Biochemist: What surface of the target, a DUF559 domain-containing protein from a marine sediment metagenome, does this antibody Fv cover? Numbering runs sequentially along each chain.

Target: MSKLSDEVYDKFREWYPHFTIRKEHYVNYKGSRLFFDFFIKELNLLIECQGQQHYEFNKHFHGDKLVFLDSKARDNLKIEYAEENRMALMLIRYNDKIEYRLMQSNIMKAILKVKLS

Starting design: VH: DVQLQESGPSLVKPSQTLSLTCSVTGDSIIDEAWSWIRKFPGNRLEYMGYVFDDGNNFYNPSLKSRISITRDTSKNQYYLDLNSVTTEDTATYYCANPIQEYWGQGTLVTVSA VL: DIVLTQSPATLSVTPGNSVSLSCRASQSVSFQLHWYQQKSHESPRLLIKFISEKVSGIPSRFSGSGSGTDFTLSINSVETEDFGMYFCQQFNGLLPTFGGGTKLEIK

Modelled complex:
Amino acid sequence: MSKLSDEVYDKFREWYPHFTIRKEHYVNYKGSRLFFDFFIKELNLLIECQGQQHYEFNKHFHGDKLVFLDSKARDNLKIEYAEENRMALMLIRYNDKIEYRLMQSNIMKAILKVKLS
Amino acid sequence: DVQLQESGPSLVKPSQTLSLTCSVTGDSIIDEAWSWIRKFPGNRLEYMGYVFDDGNNFYNPSLKSRISITRDTSKNQYYLDLNSVTTEDTATYYCANPIQEYWGQGTLVTVSA
Amino acid sequence: DIVLTQSPATLSVTPGNSVSLSCRASQSVSFQLHWYQQKSHESPRLLIKFISEKVSGIPSRFSGSGSGTDFTLSINSVETEDFGMYFCQQFNGLLPTFGGGTKLEIK
Repeated sequence: MSKLSDEVYDKFREWYPHFTIRKEHYVNYKGSRLFFDFFIKELNLLIECQGQQHYEFNKHFHGDKLVFLDSKARDNLKIEYAEENRMALMLIRYNDKIEYRLMQSNIMKAILKVKLS
Repeated sequence: DVQLQESGPSLVKPSQTLSLTCSVTGDSIIDEAWSWIRKFPGNRLEYMGYVFDDGNNFYNPSLKSRISITRDTSKNQYYLDLNSVTTEDTATYYCANPIQEYWGQGTLVTVSA
Repeated sequence: DIVLTQSPATLSVTPGNSVSLSCRASQSVSFQLHWYQQKSHESPRLLIKFISEKVSGIPSRFSGSGSGTDFTLSINSVETEDFGMYFCQQFNGLLPTFGGGTKLEIK
């Protein structure tokens, strides 16, 4: 679990004490093992915390550009899985503030996007 | 603190377009869902529609494309346009972000000849 | 559309007594069932979200319960400031809908 993931978990437990929050939610999809940082059963919501390495190539984290591009391909599989199973997917970025108002808005936007699709 | 305030005409004639403005002040609200809700005489509430900052929207089918909800981010405002109104559109109109528990104070719009 | 039926339409109560307000949905609304209070000449005020999660600043005498299609708002020891309209609202369908409301009035 990253520092971001730990902060998100602690805040969400505080704000939503009645929700079931599963850490490191595993799925097998199209031959790939996919892990989401959290799954909230009551909302049918997958949560993915993404560090800076998801958005920029960085030699220290990726080694070379092909590893970075493969990481992006796996991110696309997670999006595809969520869409195929009609689950909400919320992305929390490394530079996001973990504040109640922002997170509540993002949760509801993720849920509504599923309904509108 | 965030505040929402509706503005626009209080009287509109049938067949005209009802146009309302919601002004948002206080802390920044960015990347929010924006909505209009109305309350008819007799206390019936109706969700009119919502729009996201990414351009996706949903409008109540009962309004049959008469409705448009738009935003001007430079003015921190969003708008309701309801075309071809009838007396049945007489209601108190609220702008709201119900996800964040913000509601305007409401504005009564009467549609009358 | 998901229809929410609230009962009773009017509930007369003496302050200090407890009441329960019913909301039934025409189909499952999952956890997307919320309760609002609206006093005369005021905007709706969210009381309870996700069936049972009290909004910050809402008095402890308010609580929500239920599942599936049957939901209850409970007010333990009603106070004079509690009189007004109460609406349930669902956000599980594409079109959010409200119940017809329960008027809570002094007996």

Structural biologist: Mainly a helical face running from Y100 to L116, where M108, L112 and L116 offer hydrophobic surface beside K109 and K115. The light chain also reaches E42, L43 and the loop around H18 and F19. All structures and outcomes here are computed rather than measured, so every binding effect is a prediction.

Biochemist: What happens in the first trial, with heavy-chain F52Y and light-chain F31L?

Structural biologist: Predicted binding is weaker. Heavy-chain F52 in CDR-H2 originally lies against the target's K109, L112 and L116, and light-chain F31 in CDR-L1 against its E42. The variant has no reliable pose, so the added hydroxyl and the lost ring can't be judged separately.

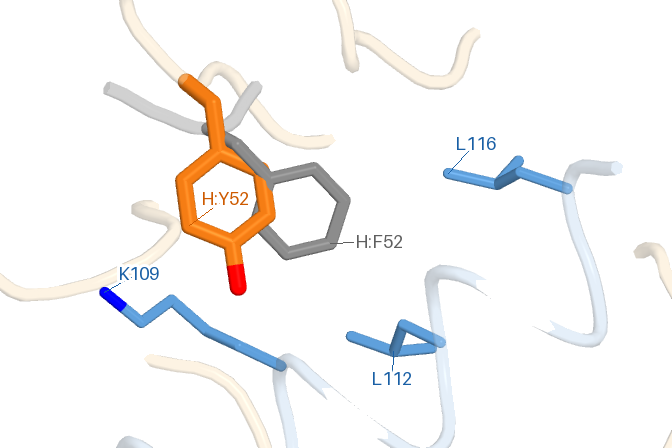
Heavy-chain F52Y, overlaid on the earlier pose near K109, L112 and L116, with the old side chain gray, the new one orange and target residues blue. Dashes in these pictures mark polar contacts in a single prediction; the text counts only contacts that most of the models share.

Biochemist: And light-chain F31L alone?

Structural biologist: The modelled interaction again gets weaker, with no dependable pose. Leucine is still hydrophobic, so the flat ring may be what suits the target's E42. We keep the starting design.

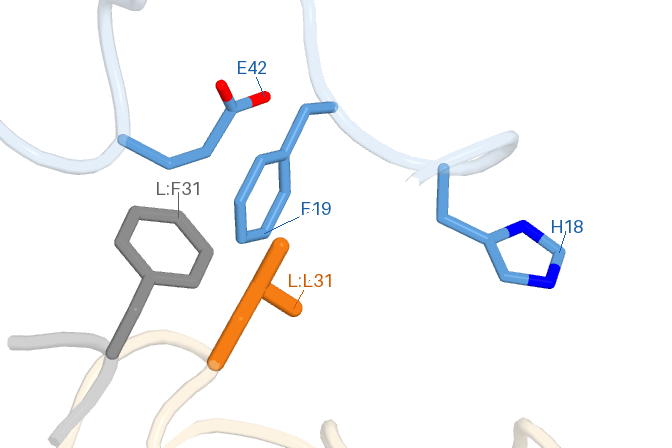
Light-chain F31L near the target's H18, F19 and E42.

Biochemist: What about heavy-chain A33V, in CDR-H1?

Structural biologist: That replacement is predicted to strengthen binding, and it becomes the current lead. Alanine makes no steady contact, whereas valine reaches the target's K109 and L112, probably filling spare room beside the helix. Light-chain F50 also picks up the target's Y16, while heavy-chain I99 leaves its Q104.

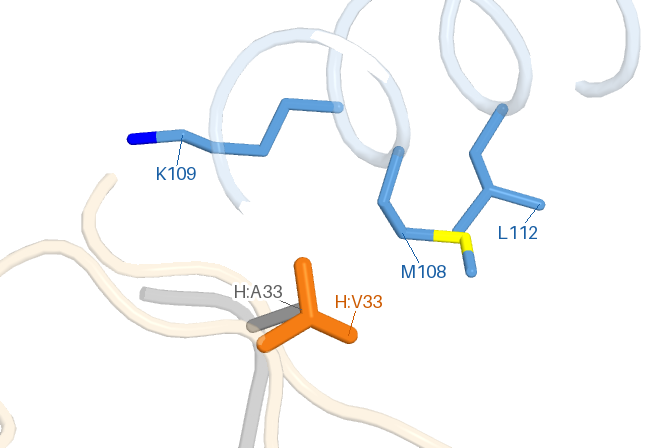
Heavy-chain A33V near the target's M108, K109 and L112.

Biochemist: How do light-chain F31D and N92H fare on that lead?

Structural biologist: Predicted binding is much weaker, and the complex can't be placed with confidence. Aspartate would trade the ring on the target's E42 for a like charge. Histidine might disturb CDR-L3, where N92 has a backbone hydrogen bond with the target's K115. Either could be responsible.

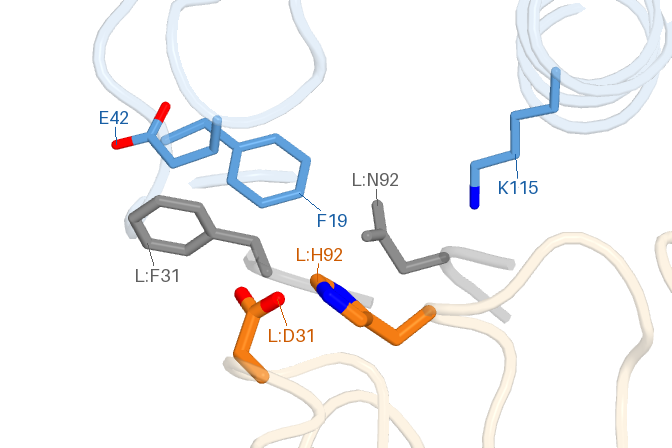
Light-chain F31D and N92H near the target's F19, E42 and K115.

Biochemist: Suppose we take heavy-chain V33L with heavy-chain F58V?

Structural biologist: The modelled interaction gets weaker. Despite its length, leucine only grazes the target's S105, M108, K109 and L112, so it may fit less neatly than valine. In CDR-H2, V58 nearly loses the contact phenylalanine has with the target's L116. Light-chain E53 also loses a hydrogen bond to the target's H18 backbone, and new packing elsewhere apparently doesn't compensate.

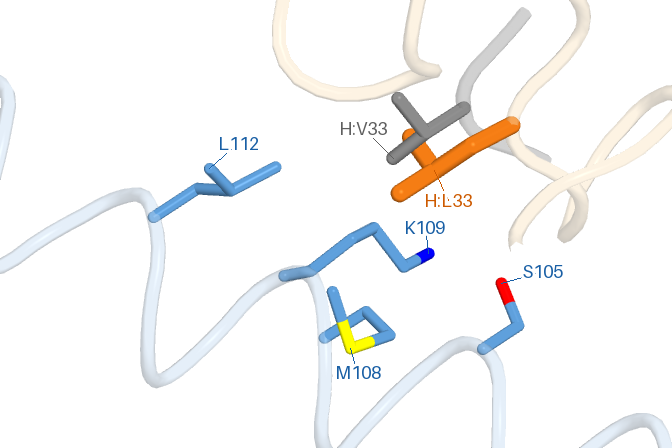
Heavy-chain V33L near the target's S105, M108, K109 and L112.

Biochemist: What do heavy-chain Y50F and D53W do in CDR-H2?

Structural biologist: They are predicted to weaken binding sharply. In the lead, Y50 rests on the target's L112 and L116, and D53 forms a salt bridge with its K109. Tryptophan can't supply that charge, and phenylalanine lacks the hydroxyl, but without a credible pose the cause stays open.

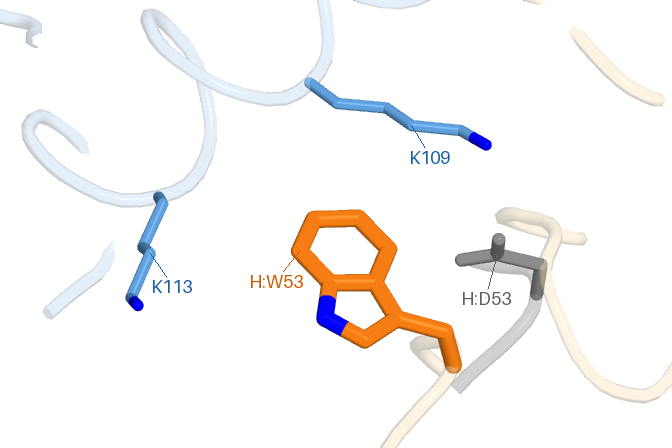
Heavy-chain D53W near the target's K109 and K113.

Biochemist: And heavy-chain F52V with light-chain F31Y?

Structural biologist: Predicted binding is stronger, and both go into the current lead. Valine only brushes the target's L112 and L116, where phenylalanine packs, while tyrosine keeps the contact with its E42. Heavy-chain V2 now meets the target's R101, heavy-chain P98 its M108, and light-chain F91 its K115, although heavy-chain F58 leaves L116 and light-chain F50 leaves Y16. The Fv may be settling differently, but neither replacement can take sole credit.

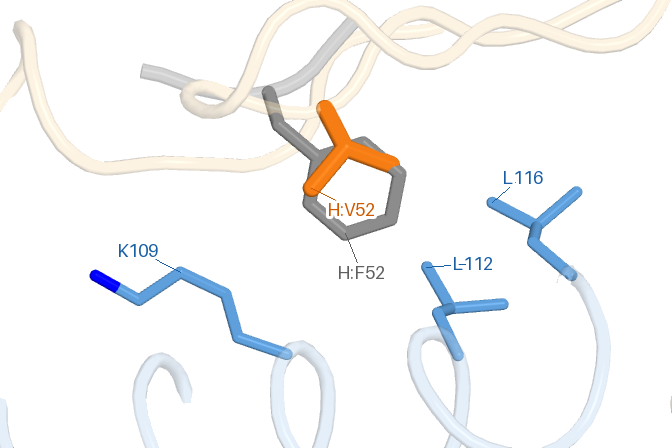
Heavy-chain F52V near the target's K109, L112 and L116.

Biochemist: What does heavy-chain P98G do in CDR-H3?

Structural biologist: It is predicted to weaken binding. Proline packs against the target's M108, which glycine hardly reaches, and light-chain F91 loses its packing on the target's K115. The ring probably supplies both nonpolar surface and loop stiffness.

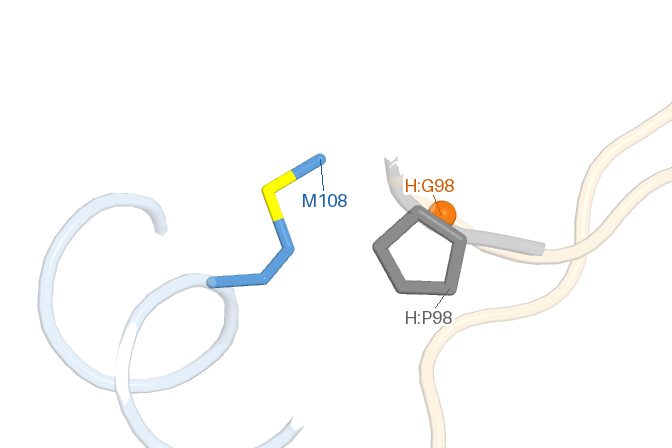
Heavy-chain P98G near the target's M108.

Biochemist: And light-chain G93L, in CDR-L3?

Structural biologist: The modelled interaction gets far weaker, with no trustworthy pose. Glycine only skims the target's K115, so lost contact explains little. Leucine may crowd the helix or disfavor a backbone shape that glycine allows.

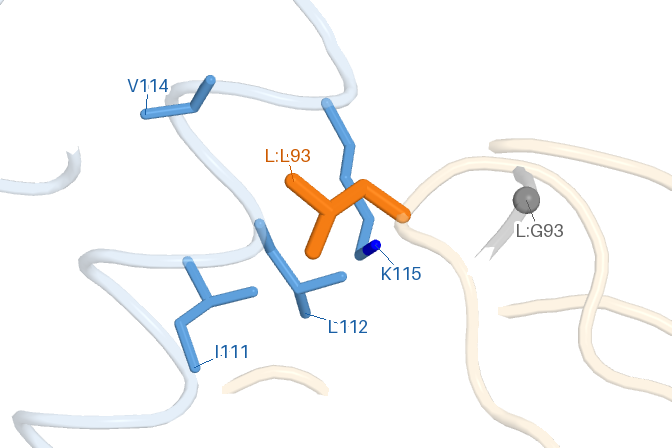
Light-chain G93L, overlaid on the earlier pose near the target's I111, L112, V114 and K115.

Biochemist: How does the trial of heavy-chain I99S and light-chain E53N turn out?

Structural biologist: The pair is predicted to strengthen binding and joins the current lead. In CDR-H3, serine gives up isoleucine's packing on the target's M108 and just grazes Q104, but heavy-chain V33 now reaches M108. In CDR-L2, asparagine keeps glutamate's contacts with the target's Y16 and H18, including the H18 backbone hydrogen bond, while losing F19. Light-chain F50 regains Y16, and light-chain K49 loses its hydrogen bond to the target's Y100. These mixed changes don't clearly explain the gain.

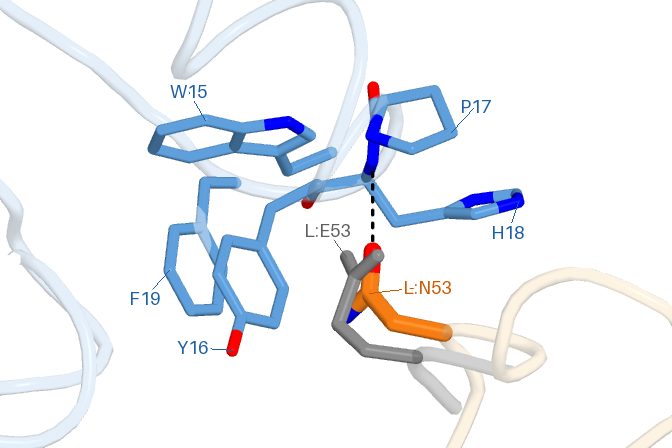
Light-chain E53N beside the target's W15, Y16, P17, H18 and F19.

Biochemist: What about heavy-chain P98G together with light-chain F91L?

Structural biologist: Predicted binding is far weaker. F91 in CDR-L3 covers the target's M108 and L112 and has a backbone hydrogen bond with K115; leucine retains only M108. Heavy-chain V33 loses M108, and heavy-chain E32 its hydrogen bond to the target's S105. The missing aromatic ring plausibly matters, but P98G is already unfavorable alone, even though proline makes little contact in this lead.

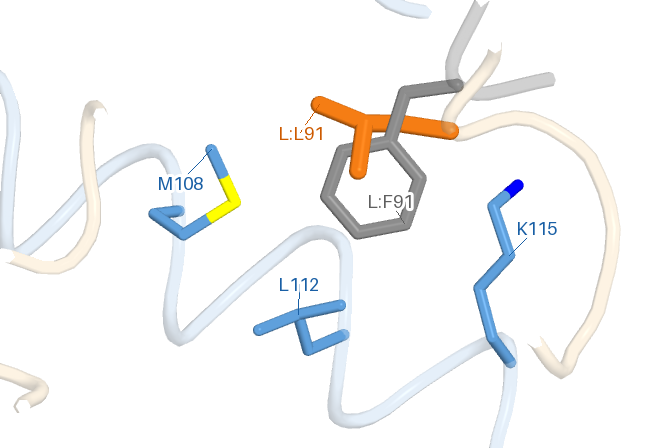
Light-chain F91L near the target's M108, L112 and K115.

Biochemist: And light-chain N53L with N92D?

Structural biologist: The modelled interaction gets weaker. Leucine lies against the target's Y16, P17 and H18, but its side chain can't hydrogen-bond to the H18 backbone. Aspartate loses the backbone hydrogen bond with the target's K115 and scarcely touches it, despite their opposite charges. At the target's Y100, light-chain K49 regains its bond while heavy-chain E101 stops packing. The polar losses may outweigh the gains.

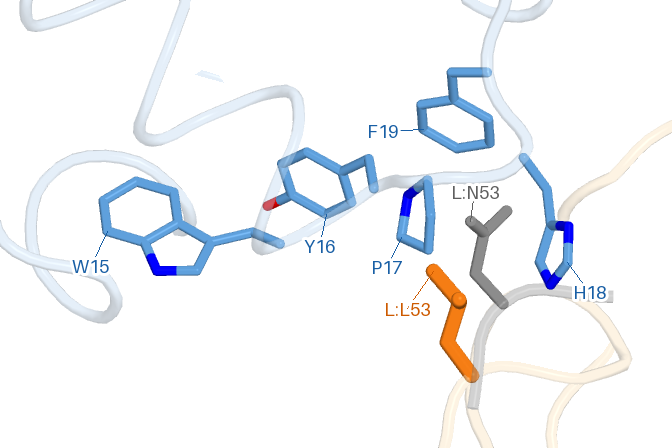
Light-chain N53L beside the target's W15, Y16, P17, H18 and F19.

Biochemist: What comes of heavy-chain D31E and light-chain Y31K?

Structural biologist: They are predicted to weaken binding greatly. Heavy-chain D31 in CDR-H1 has a backbone hydrogen bond with the target's K109, which the longer glutamate barely meets. Lysine still packs against the target's E42 but forms no salt bridge, so it seems a poor substitute for the ring. Heavy-chain V33 also slips off the target's M108.

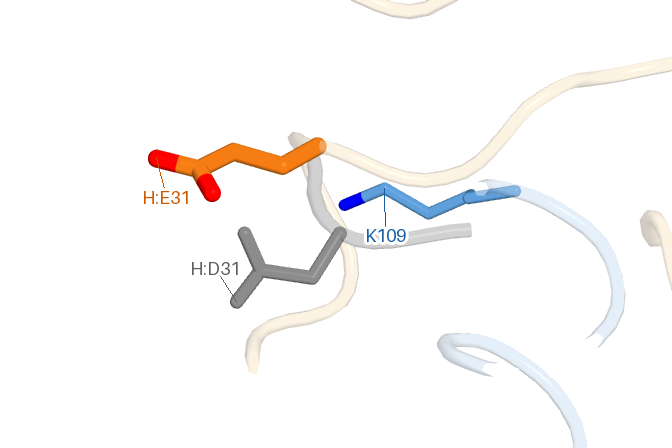
Heavy-chain D31E near the target's K109.

Biochemist: How about heavy-chain Y50F with light-chain N53L?

Structural biologist: Predicted binding is much weaker, and no convincing pose emerges. The pair removes the hydroxyl from the ring on the target's L112 and L116, and the amide beside its H18. Both trials containing Y50F lose their pose, which casts suspicion on it without isolating it.

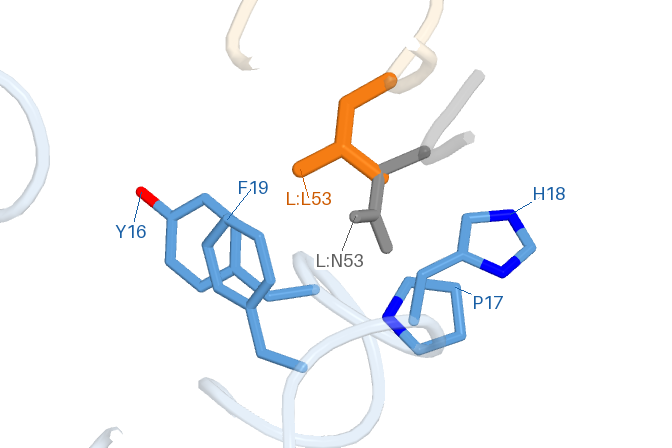
Light-chain N53L beside the target's Y16, P17, H18 and F19.

Biochemist: And light-chain N53T with F91A?

Structural biologist: The modelled interaction gets much weaker. Threonine loses the target's Y16 and H18 and merely brushes W15. Alanine keeps the backbone hydrogen bond with the target's K115 but can't cover M108 and L112, and heavy-chain V33 loses M108 too. Light-chain K49 regains the target's Y100, apparently too little to offset losses at both patches.

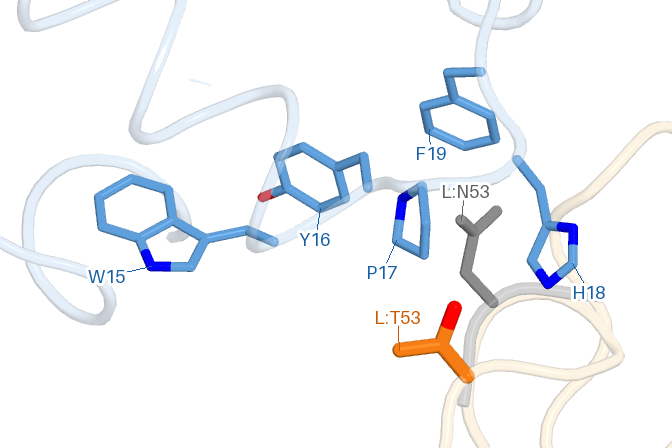
Light-chain N53T beside the target's W15, Y16, P17, H18 and F19.

Biochemist: What happens with light-chain N53V and F91Y?

Structural biologist: This pair is predicted to weaken binding severely, and its pose is uncertain. Valine has no polar group for the target's H18 backbone, while tyrosine might push a hydroxyl into the nonpolar patch at M108 and L112. Both explanations are tentative.

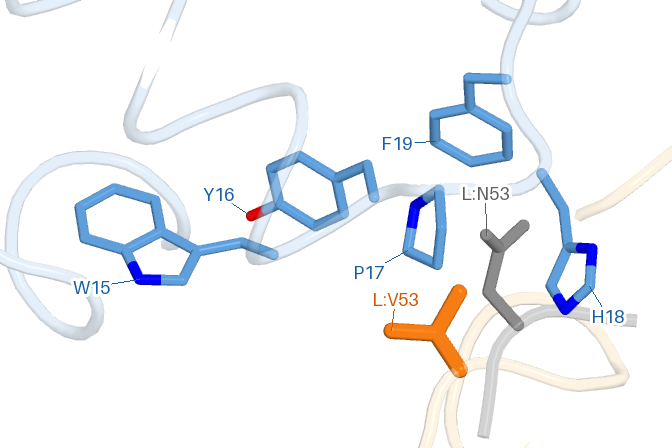
Light-chain N53V beside the target's W15, Y16, P17, H18 and F19.

Biochemist: And heavy-chain E101T with light-chain Y31F?

Structural biologist: Predicted binding is far weaker. E101 in CDR-H3 packs against and hydrogen-bonds to the target's Y100; the shorter threonine loses both and only grazes R101. Phenylalanine still contacts the target's E42. Light-chain N53 stops packing on the target's H18, while heavy-chain S99 and light-chain K49 gain packing on its Q104. Losing Y100 is the clearest explanation, though the missing tyrosine hydroxyl could contribute.

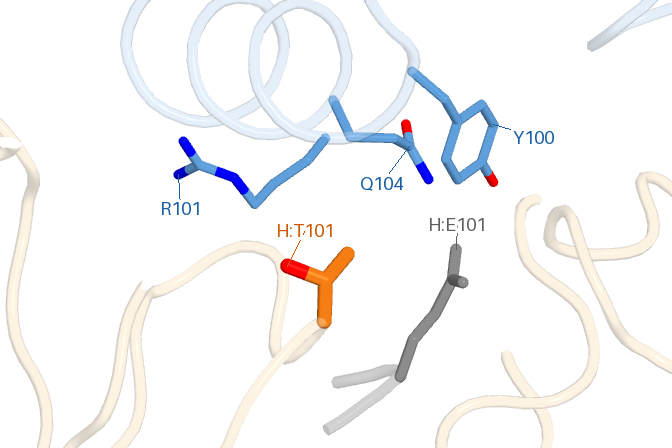
Heavy-chain E101T near the target's Y100, R101 and Q104.

Biochemist: Which design comes out best overall?

Structural biologist: The one carrying heavy-chain A33V, F52V and I99S with light-chain F31Y and E53N. Its predicted binding is much stronger than the start's, with moderate confidence in the modelled interface.

Final design: VH: DVQLQESGPSLVKPSQTLSLTCSVTGDSIIDEVWSWIRKFPGNRLEYMGYVVDDGNNFYNPSLKSRISITRDTSKNQYYLDLNSVTTEDTATYYCANPSQEYWGQGTLVTVSA VL: DIVLTQSPATLSVTPGNSVSLSCRASQSVSYQLHWYQQKSHESPRLLIKFISNKVSGIPSRFSGSGSGTDFTLSINSVETEDFGMYFCQQFNGLLPTFGGGTKLEIK

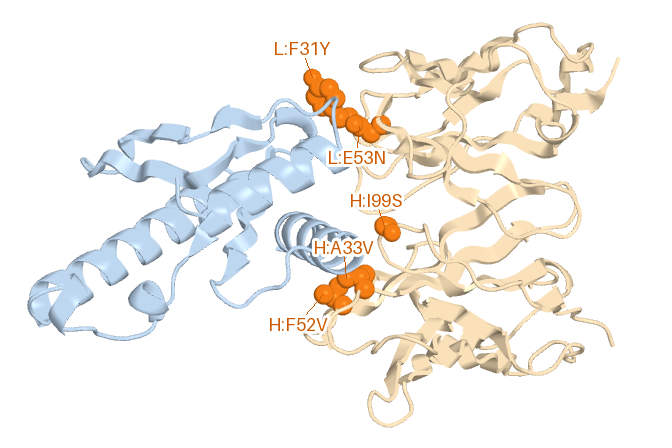
The final complex, with the target pale blue, the binder pale orange and side chains that differ from the start as orange spheres.

Biochemist: So what does this target want from a binder?

Structural biologist: The predictions favor well-fitted nonpolar cover over the target's M108, L112 and L116. That comes from compact valines at heavy-chain 33 and 52, the rings of heavy-chain Y50 and light-chain F91, and light-chain L94. Valine at heavy-chain 33 is the only gain shown in isolation.

Around that patch they favor polar partners of the right reach: heavy-chain D31 and D53 for the target's K109, heavy-chain E32 for R101 and S105, heavy-chain E101 for Y100, and light-chain N92 for K115. They also favor an aromatic ring at light-chain 31 against the target's E42, and a hydrogen-bonding side chain such as asparagine at light-chain 53 for its H18 backbone.

Single replacements argue against leucine at light-chain 31 or 93 and glycine at heavy-chain 98. Paired ones suggest, less firmly, avoiding a larger residue at heavy-chain 33, loss of the heavy-chain Y50 hydroxyl, charge at light-chain 31, nonpolar or branched residues at light-chain 53, and smaller or more polar substitutes for light-chain F91.